Editing a minibinder against the minor tail protein

Target sequence (minor tail protein): MTPPDGKYRKAYQGERVLTADRKVIAEGMRVFTNNLDRGTVDLSRAEFEWHAGENRYVLWFDVLVDHDYRGEPMWPRRPQMQSDDRVTTTFQGKAA

Starting binder sequence: GNMSNEEIKSILEHYKKETQKVLESNASKEEIVAFAEKLIDVKNKVYNRGRFNPNKELVDYALESLDDMRSELKKKHLRVQAEEQQ

Computed backbone of the complex, before any changes:
Amino acid sequence: MTPPDGKYRKAYQGERVLTADRKVIAEGMRVFTNNLDRGTVDLSRAEFEWHAGENRYVLWFDVLVDHDYRGEPMWPRRPQMQSDDRVTTTFQGKAA
Amino acid sequence: GNMSNEEIKSILEHYKKETQKVLESNASKEEIVAFAEKLIDVKNKVYNRGRFNPNKELVDYALESLDDMRSELKKKHLRVQAEEQQ
Repeated sequence: MTPPDGKYRKAYQGERVLTADRKVIAEGMRVFTNNLDRGTVDLSRAEFEWHAGENRYVLWFDVLVDHDYRGEPMWPRRPQMQSDDRVTTTFQGKAA
Repeated sequence: GNMSNEEIKSILEHYKKETQKVLESNASKEEIVAFAEKLIDVKNKVYNRGRFNPNKELVDYALESLDDMRSELKKKHLRVQAEEQQ
């Protein structure tokens, strides 16, 4: 129950963390966010947060969204903070 | 967890009103962008917490409405930006 390395810890190179569709998360990876926007994984500020309900560290990272779920260019452009179990490599929404 | 129909409607009413205030104001480019970023956060919340709401039409309408609000803010941002470049 108590987190072994505190509430937060740094991610380091070589840690193997999977997307919701079981792909290894990597810098520059193309993903869909939890609200189905499209973007690129940016691990420069990535860190683990302890989630007691999941009894594990969850990886948080930026996704640099460039298009929304409709396929329109995203504006404003900003990093969107996402977690490992919320991103996928394939579109999980209804076909448009 | 889940967002109720009443909560979704309340969020839409609130942000439609706030968006209209920004659109009618002398908001700076920076203020327009900050508000649009807030709308992205609101959309994320509605998606995550509305995901299992049985009223899929209301959830979809809310997500589309939030995107439409952001599109209007984009148009205003372009106008303000153009005015500053004269």

All structures and binding effects described here are computed predictions, and none has been measured.

1. Ala36, on helix 2 of the binder, rests against the target's Trp75 and Pro76. What does A36R do to the starting design? Result: Predicted affinity is lower, and the starting design remains the current lead. The variant cannot be placed reliably on the target. A long, charged arginine probably fits poorly where a methyl group meets two rings.

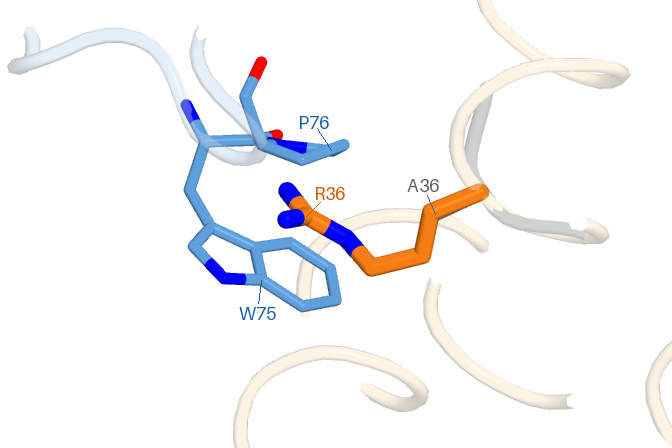
A36R laid onto the earlier design's pose, with the old side chain gray, the new one orange, and target Trp75 and Pro76 blue. Each close-up shows one of several predicted models, with close polar atoms joined by dashes; a bond that most other predictions lack is treated as absent in the text.

2. The binder's Arg70, on helix 3, lies against target Trp75 and hydrogen bonds to its backbone. How does R70Y fare? Result: It comes out behind in the prediction, with no dependable bound arrangement. Tyrosine can stack on tryptophan, but it may lack the flexibility to cover the ring and reach the backbone at once.

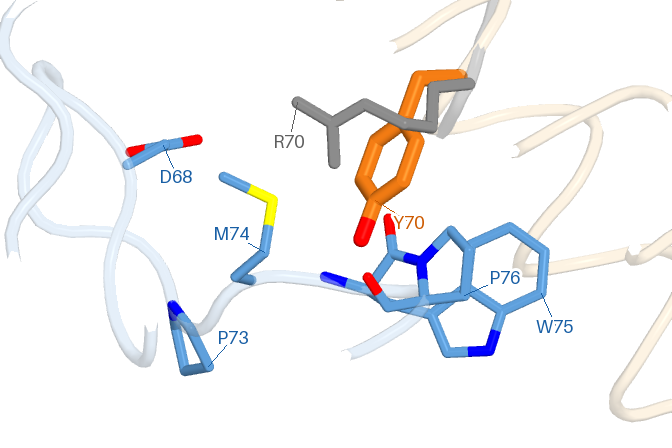
R70Y overlaid on the earlier pose, near target Asp68, Met74 and Trp75.

3. Binder Arg70 bonds to the backbone of target Trp75, and both it and its helix 3 neighbour His77 lean on that residue. What follows from R70L with H77M? Result: The pair gives a predicted loss, and the binding geometry is uncertain. Neither nonpolar side chain can replace arginine's hydrogen bond, which is a plausible cause, although the two edits cannot be separated.

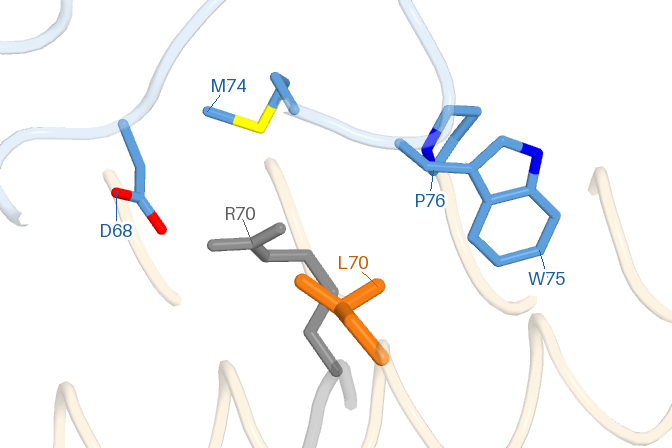
R70L beside target Asp68, Met74, Trp75 and Pro76.

4. On binder helix 3, Glu64 grazes target Tyr69 and Arg70, while Leu73 sits against target Trp75. What is the effect of E64D with L73Q? Result: Predicted affinity is lower, with no trustworthy placement. One edit shortens an acid and the other makes a hydrophobic contact polar. The second looks more disruptive chemically, but this variant does not isolate it.

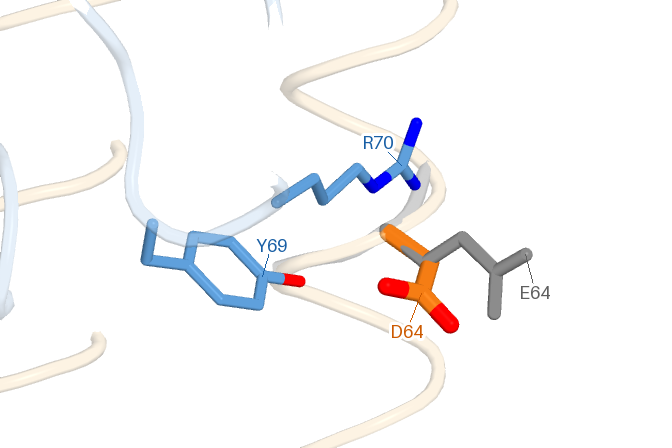
E64D superimposed on the earlier pose, with target Tyr69 and Arg70.

5. Binder Ala36 touches target Trp75 and Pro76, and binder His77 meets the same tryptophan. How does A36F with H77V compare with the current lead? Result: The variant comes out behind in the prediction, and its contacts cannot be read with confidence. Phenylalanine may crowd the alanine's site, valine may fall short of the tryptophan, or both.

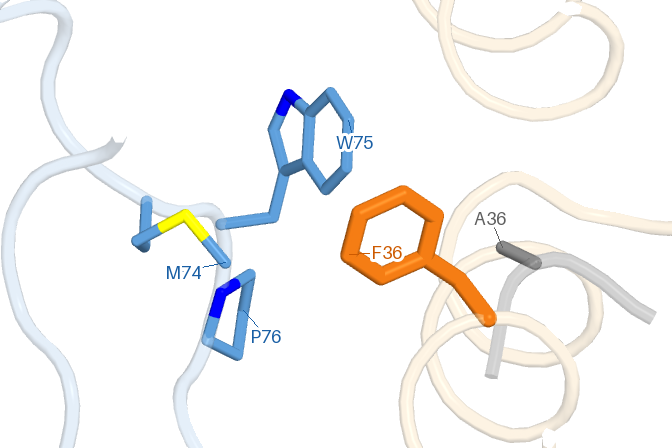
A36F with target Met74, Trp75 and Pro76.

6. Glu37, on binder helix 2, lies along target Pro76 and Arg78 without forming a salt bridge. What happens with E37I? Result: This is a predicted gain, and E37I enters the current lead. Ile37 touches the same partners. Elsewhere, binder Asn44 gains a hydrogen bond to target Asn35, binder Ile40 eases away from target Pro76, and the salt bridges from binder Lys43 to target Asp37 and from binder Asp68 to target Arg70 disappear. Removing an unpaired charge from beside a proline ring may be the benefit, though the mixed contact changes do not settle it.

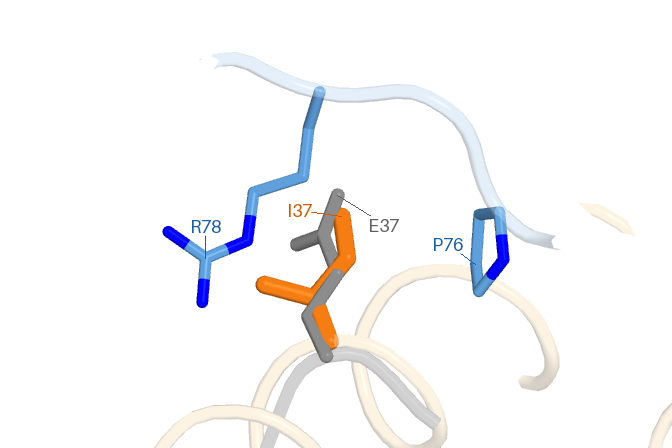
E37I next to target Pro76 and Arg78.

7. Binder Ile40, on helix 2, now only brushes target Met74, Trp75, Pro76, Arg78 and Gln80, while binder Leu73 still rests on target Trp75. What do I40N and L73K do together? Result: They bring a large predicted loss, and the complex is poorly defined. Polar and charged replacements probably suit this largely nonpolar patch badly, and could also disturb the binder's own packing. Each edit's share is unknown.

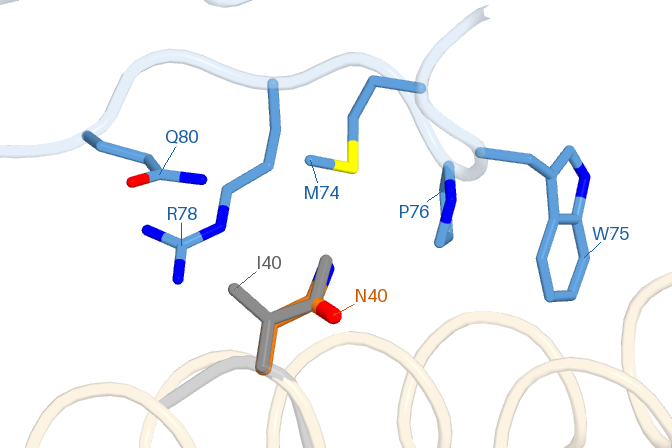
I40N laid onto the earlier pose, among target Met74, Trp75, Pro76, Arg78 and Gln80.

8. Binder Leu73 offers a hydrocarbon surface to target Trp75. What does L73R do on its own? Result: Predicted affinity is much lower, and no reliable binding mode emerges. Here the effect belongs to position 73 alone. A long, charged side chain seems a poor substitute for a compact aliphatic one, whether against the tryptophan or within the binder.

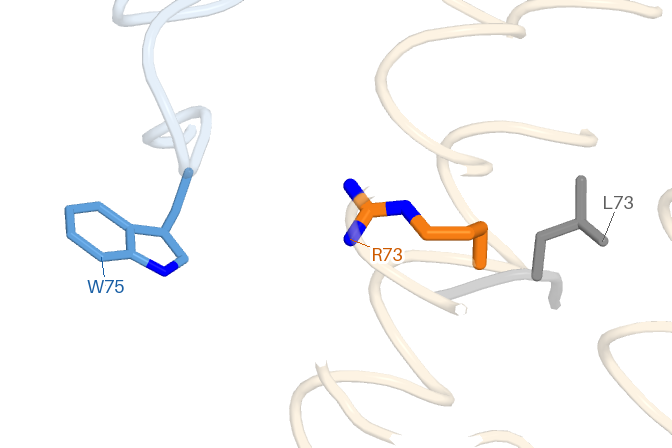
L73R beside target Trp75.

9. Asp67, on binder helix 3, makes only glancing contact with target Tyr69 and Arg70. How does D67M fare? Result: It comes out far ahead in the prediction and is carried forward. Met67 settles against target Asp68 and Met74, and the salt bridges made by binder Lys43 and Asp68 return. Binder Arg51 is no longer close to target Arg86, although the Arg70 residues of the two chains now approach each other. Binder Asn48 loses its bond to target Asn34, and binder Leu73 draws back from target Trp75. The gain likely comes from replacing an acid near the target's acidic Asp68 with a neutral, flexible chain that reaches a hydrophobic partner.

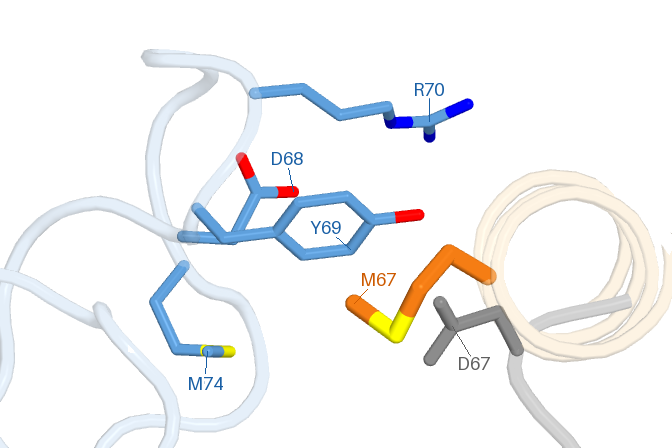
D67M among target Asp68, Tyr69, Arg70 and Met74.

10. Binder Asn48, on helix 2, hydrogen bonds to target Asn35, and binder Leu63, on helix 3, scarcely reaches target Tyr69. What comes of N48E with L63M? Result: Predicted affinity is higher, and both edits join the current lead. Glu48 hydrogen bonds to target Asn34 and Asn35 and lies against the latter, while Met63 rests on target Tyr69. Extra reach may help at both sites, with a carboxylate suiting the amides and a thioether suiting the ring, but neither edit can be credited alone.

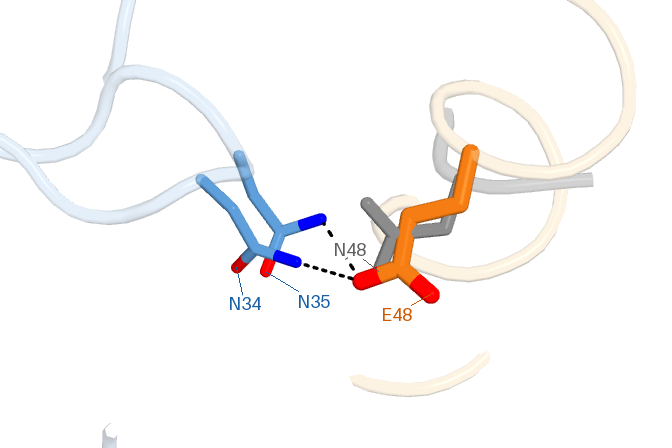
N48E with target Asn34 and Asn35.

11. Val33, on binder helix 2, sits against target Pro76. What is the effect of V33A? Result: Predicted affinity is about the same, and the current lead keeps valine. Ala33 only skims target Trp75 and Pro76, while a salt bridge appears between binder Asp60 and target Lys94. Either the valine contact contributes little or the new bridge offsets its loss.

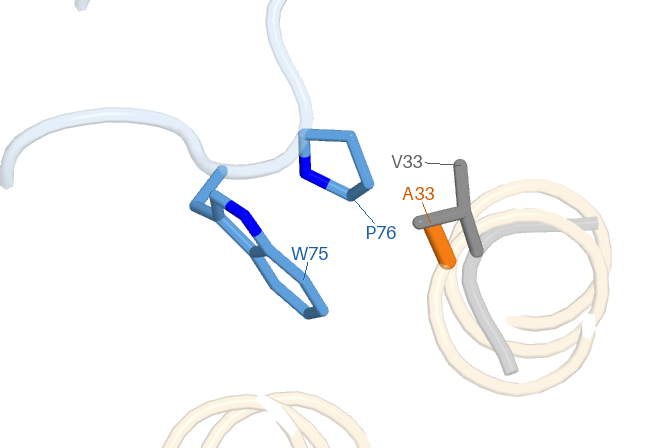
V33A near target Trp75 and Pro76.

12. Binder His77 lies against target Trp75. What does exchanging its ring through H77Y do? Result: The variant comes out level in the prediction and is not adopted. Tyr77 meets the same tryptophan, which suggests that either flat ring serves here.

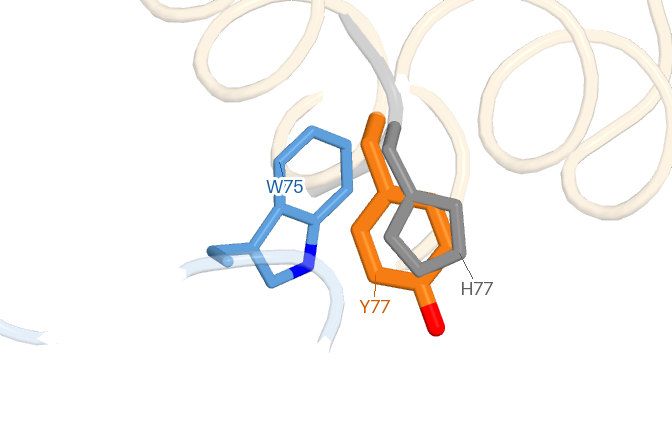
H77Y beside target Trp75.

13. On binder helix 2, Lys43 forms a salt bridge with target Asp37 and touches target Tyr69, while Glu48 hydrogen bonds to target Asn34 and Asn35. How does K43I with E48V compare? Result: The predicted loss is large, and the variant has no convincing position on the target. These branched hydrocarbons can form neither the bridge nor the hydrogen bonds. That probably explains the loss, though not which site matters more.

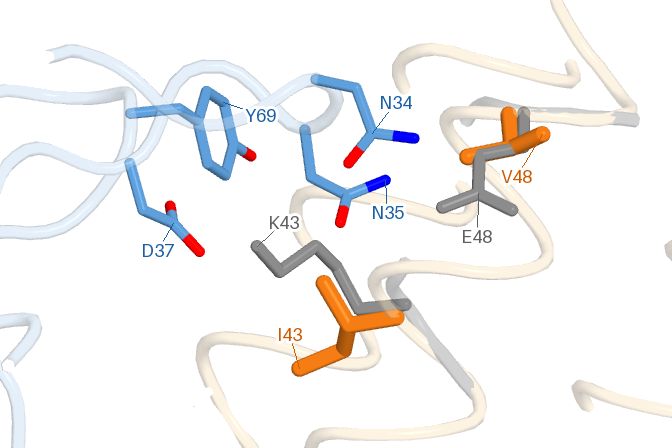
E48V and K43I overlaid on the earlier pose, with target Asn34, Asn35, Asp37 and Tyr69.

14. In the current lead, binder Ile40 rests against target Met74. What follows from I40S? Result: It comes out behind in the prediction. Ser40 merely grazes target Arg78, and binder Met67 also loses target Met74. Meanwhile, binder Glu64 gains a hydrogen bond to target Tyr69 and a salt bridge to target Arg70, and binder Arg70 trades its closeness to that arginine for a bridge to target Asp68. These polar gains apparently do not make up for the lost hydrophobic cover around the target's methionine.

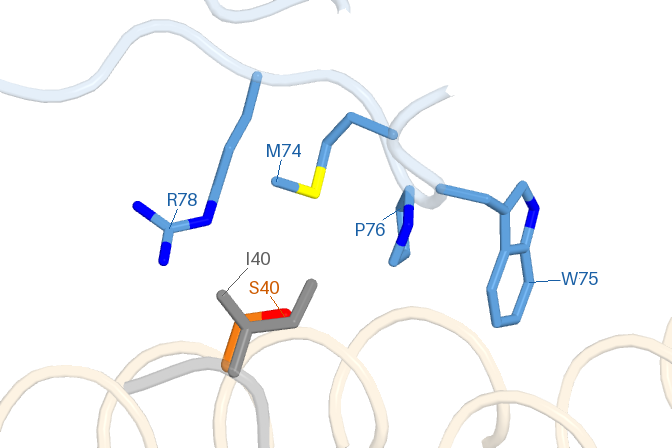
I40S with target Met74, Trp75, Pro76 and Arg78.

15. Binder Ala36 still sits against target Trp75 and Pro76, whereas binder Leu73 now hardly contacts the tryptophan. What do A36I and L73F do together? Result: Predicted affinity is far lower, and the bound arrangement is uncertain. Both edits are hydrophobic, so size or shape is the likelier problem. Every enlargement of Ala36 so far accompanies a predicted loss, which suggests a tight site, although Phe73 may also contribute.

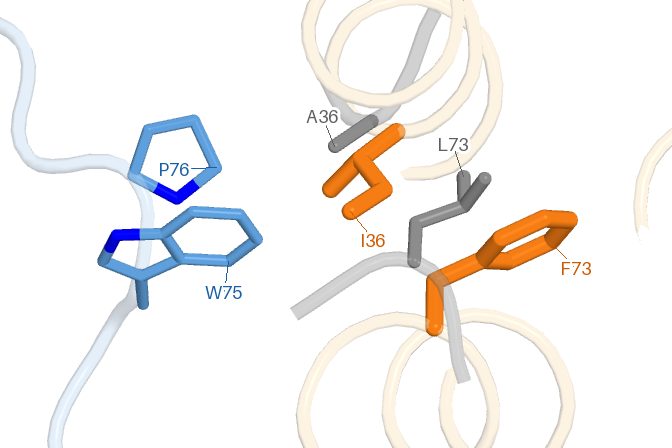
A36I and L73F near target Trp75 and Pro76.

16. Binder Ile40 contacts target Met74, and binder Glu48 bonds to target Asn34 and Asn35. What happens with I40M and E48L? Result: The combination is a predicted loss. Met40 finds no lasting target contact, and Leu48 touches target Asn34 without hydrogen bonding. Binder Met67 shifts from target Met74 to target Tyr69 and Arg70, binder Asn44 bonds to target Asn35, and the two chains' Arg70 residues separate. The cost could lie in uncovering the target's methionine, in losing the glutamate's bonds, or in both.

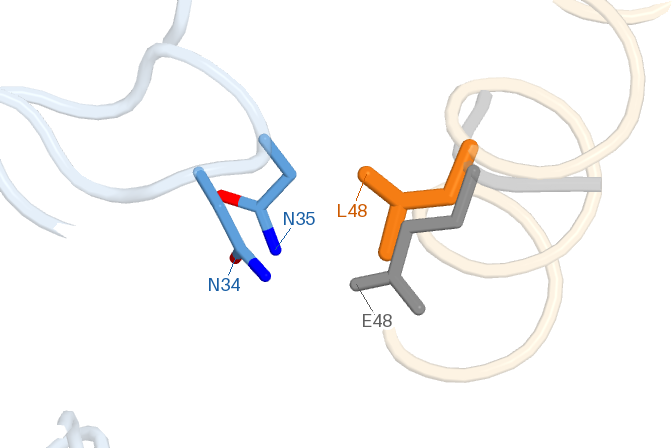
E48L beside target Asn34 and Asn35.

17. Tyr47, on binder helix 2, lies against target Asn35 and Leu36, while binder Glu64 only brushes target Tyr69 and Arg70. How does Y47H with E64D fare? Result: The pair comes out ahead in the prediction and becomes part of the current lead. His47 touches and hydrogen bonds to target Asn35. Asp64 bonds to target Tyr69 through both backbone and side chain, and forms a salt bridge with target Arg70. That tyrosine also gains a backbone hydrogen bond from binder Met63 and contact with binder Met67. The shorter side chains may position their polar groups better, though neither edit is isolated. E64D also appears in variant 4, hinting that L73Q drives that loss, but the background there differs.

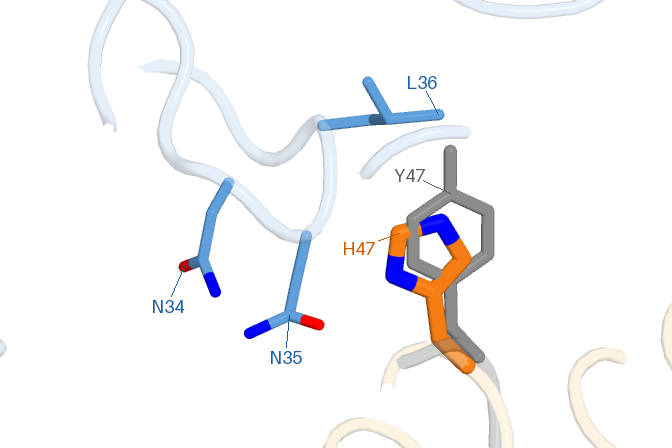
Y47H with target Asn34, Asn35 and Leu36.

18. Binder Ile37 rests on target Pro76 and Arg78. What is the effect of I37G? Result: There is essentially no predicted change, and isoleucine stays. The backbone of Gly37 hydrogen bonds to target Arg78, while binder Val33 gains contact with target Trp75 and binder Ile40 with target Pro76. These contacts may compensate for the missing side chain. The outcome also fits the idea that E37I helps mainly by removing glutamate.

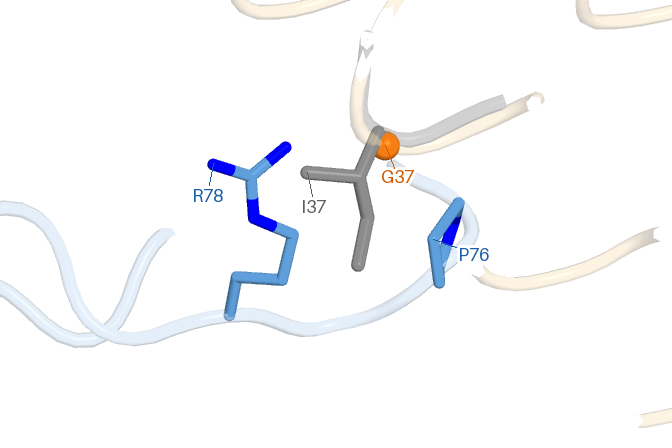
I37G next to target Pro76 and Arg78.

19. Asp41, on binder helix 2, forms a salt bridge with target Arg78. What does D41Y do? Result: It comes out far behind in the prediction, without a dependable placement, and is not kept. Tyrosine removes the negative charge and adds bulk, so a broken salt bridge, crowding or both are likely responsible.

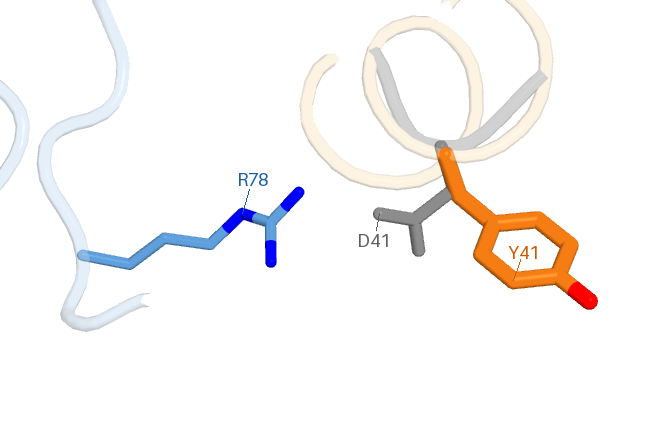
D41Y superimposed on the earlier pose, with target Arg78.

The best design overall is variant 17, which carries E37I, Y47H, N48E, L63M, E64D and D67M. Its predicted affinity is much higher than that of the starting design, and its interface is modelled with confidence.

Final binder sequence: GNMSNEEIKSILEHYKKETQKVLESNASKEEIVAFAIKLIDVKNKVHERGRFNPNKELVDYAMDSLMDMRSELKKKHLRVQAEEQQ

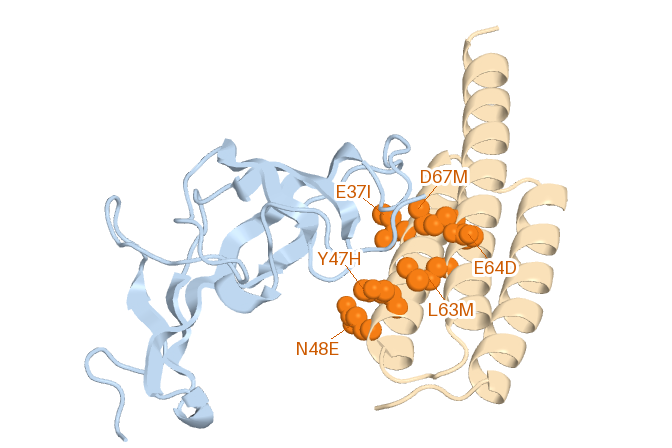
The whole final complex, with the target pale blue, the binder pale orange, and side chains that differ from the start as orange spheres.

Against this target, the predictions favor a binder that fits closely over the nonpolar loop residues Met74, Trp75 and Pro76. On the binder, that means a small alanine at 36, isoleucine at 40, and methionine in place of an acid at 67, the edit with the largest predicted gain. Binder Arg70 holds the backbone of target Trp75, with binder Lys74 and a ring at 77, histidine or tyrosine, also lying against that residue. Binder position 73 does best as leucine despite little direct contact in the final model. Position 33 accepts valine or alanine, and position 37 isoleucine or glycine.

Around this patch, the predictions favor matched polar partners. Binder Asp41 pairs with target Arg78, binder Lys43 with target Asp37, and binder Asp64 and Asp68 with target Arg70. Binder Met63 and Asp64 engage target Tyr69, while binder His47 and Glu48 supply hydrogen bonds at target Asn34 and Asn35. The evidence for binder positions 43, 47, 48, 63 and 64 comes only from paired edits, and that for 68 and 74 only from modelled contacts.

The binder changes to avoid, according to the predictions, are added bulk at 36, polar side chains at 40, a positive charge at 73, and nonpolar or aromatic replacements for the charged residues at 41, 43, 48 and 70.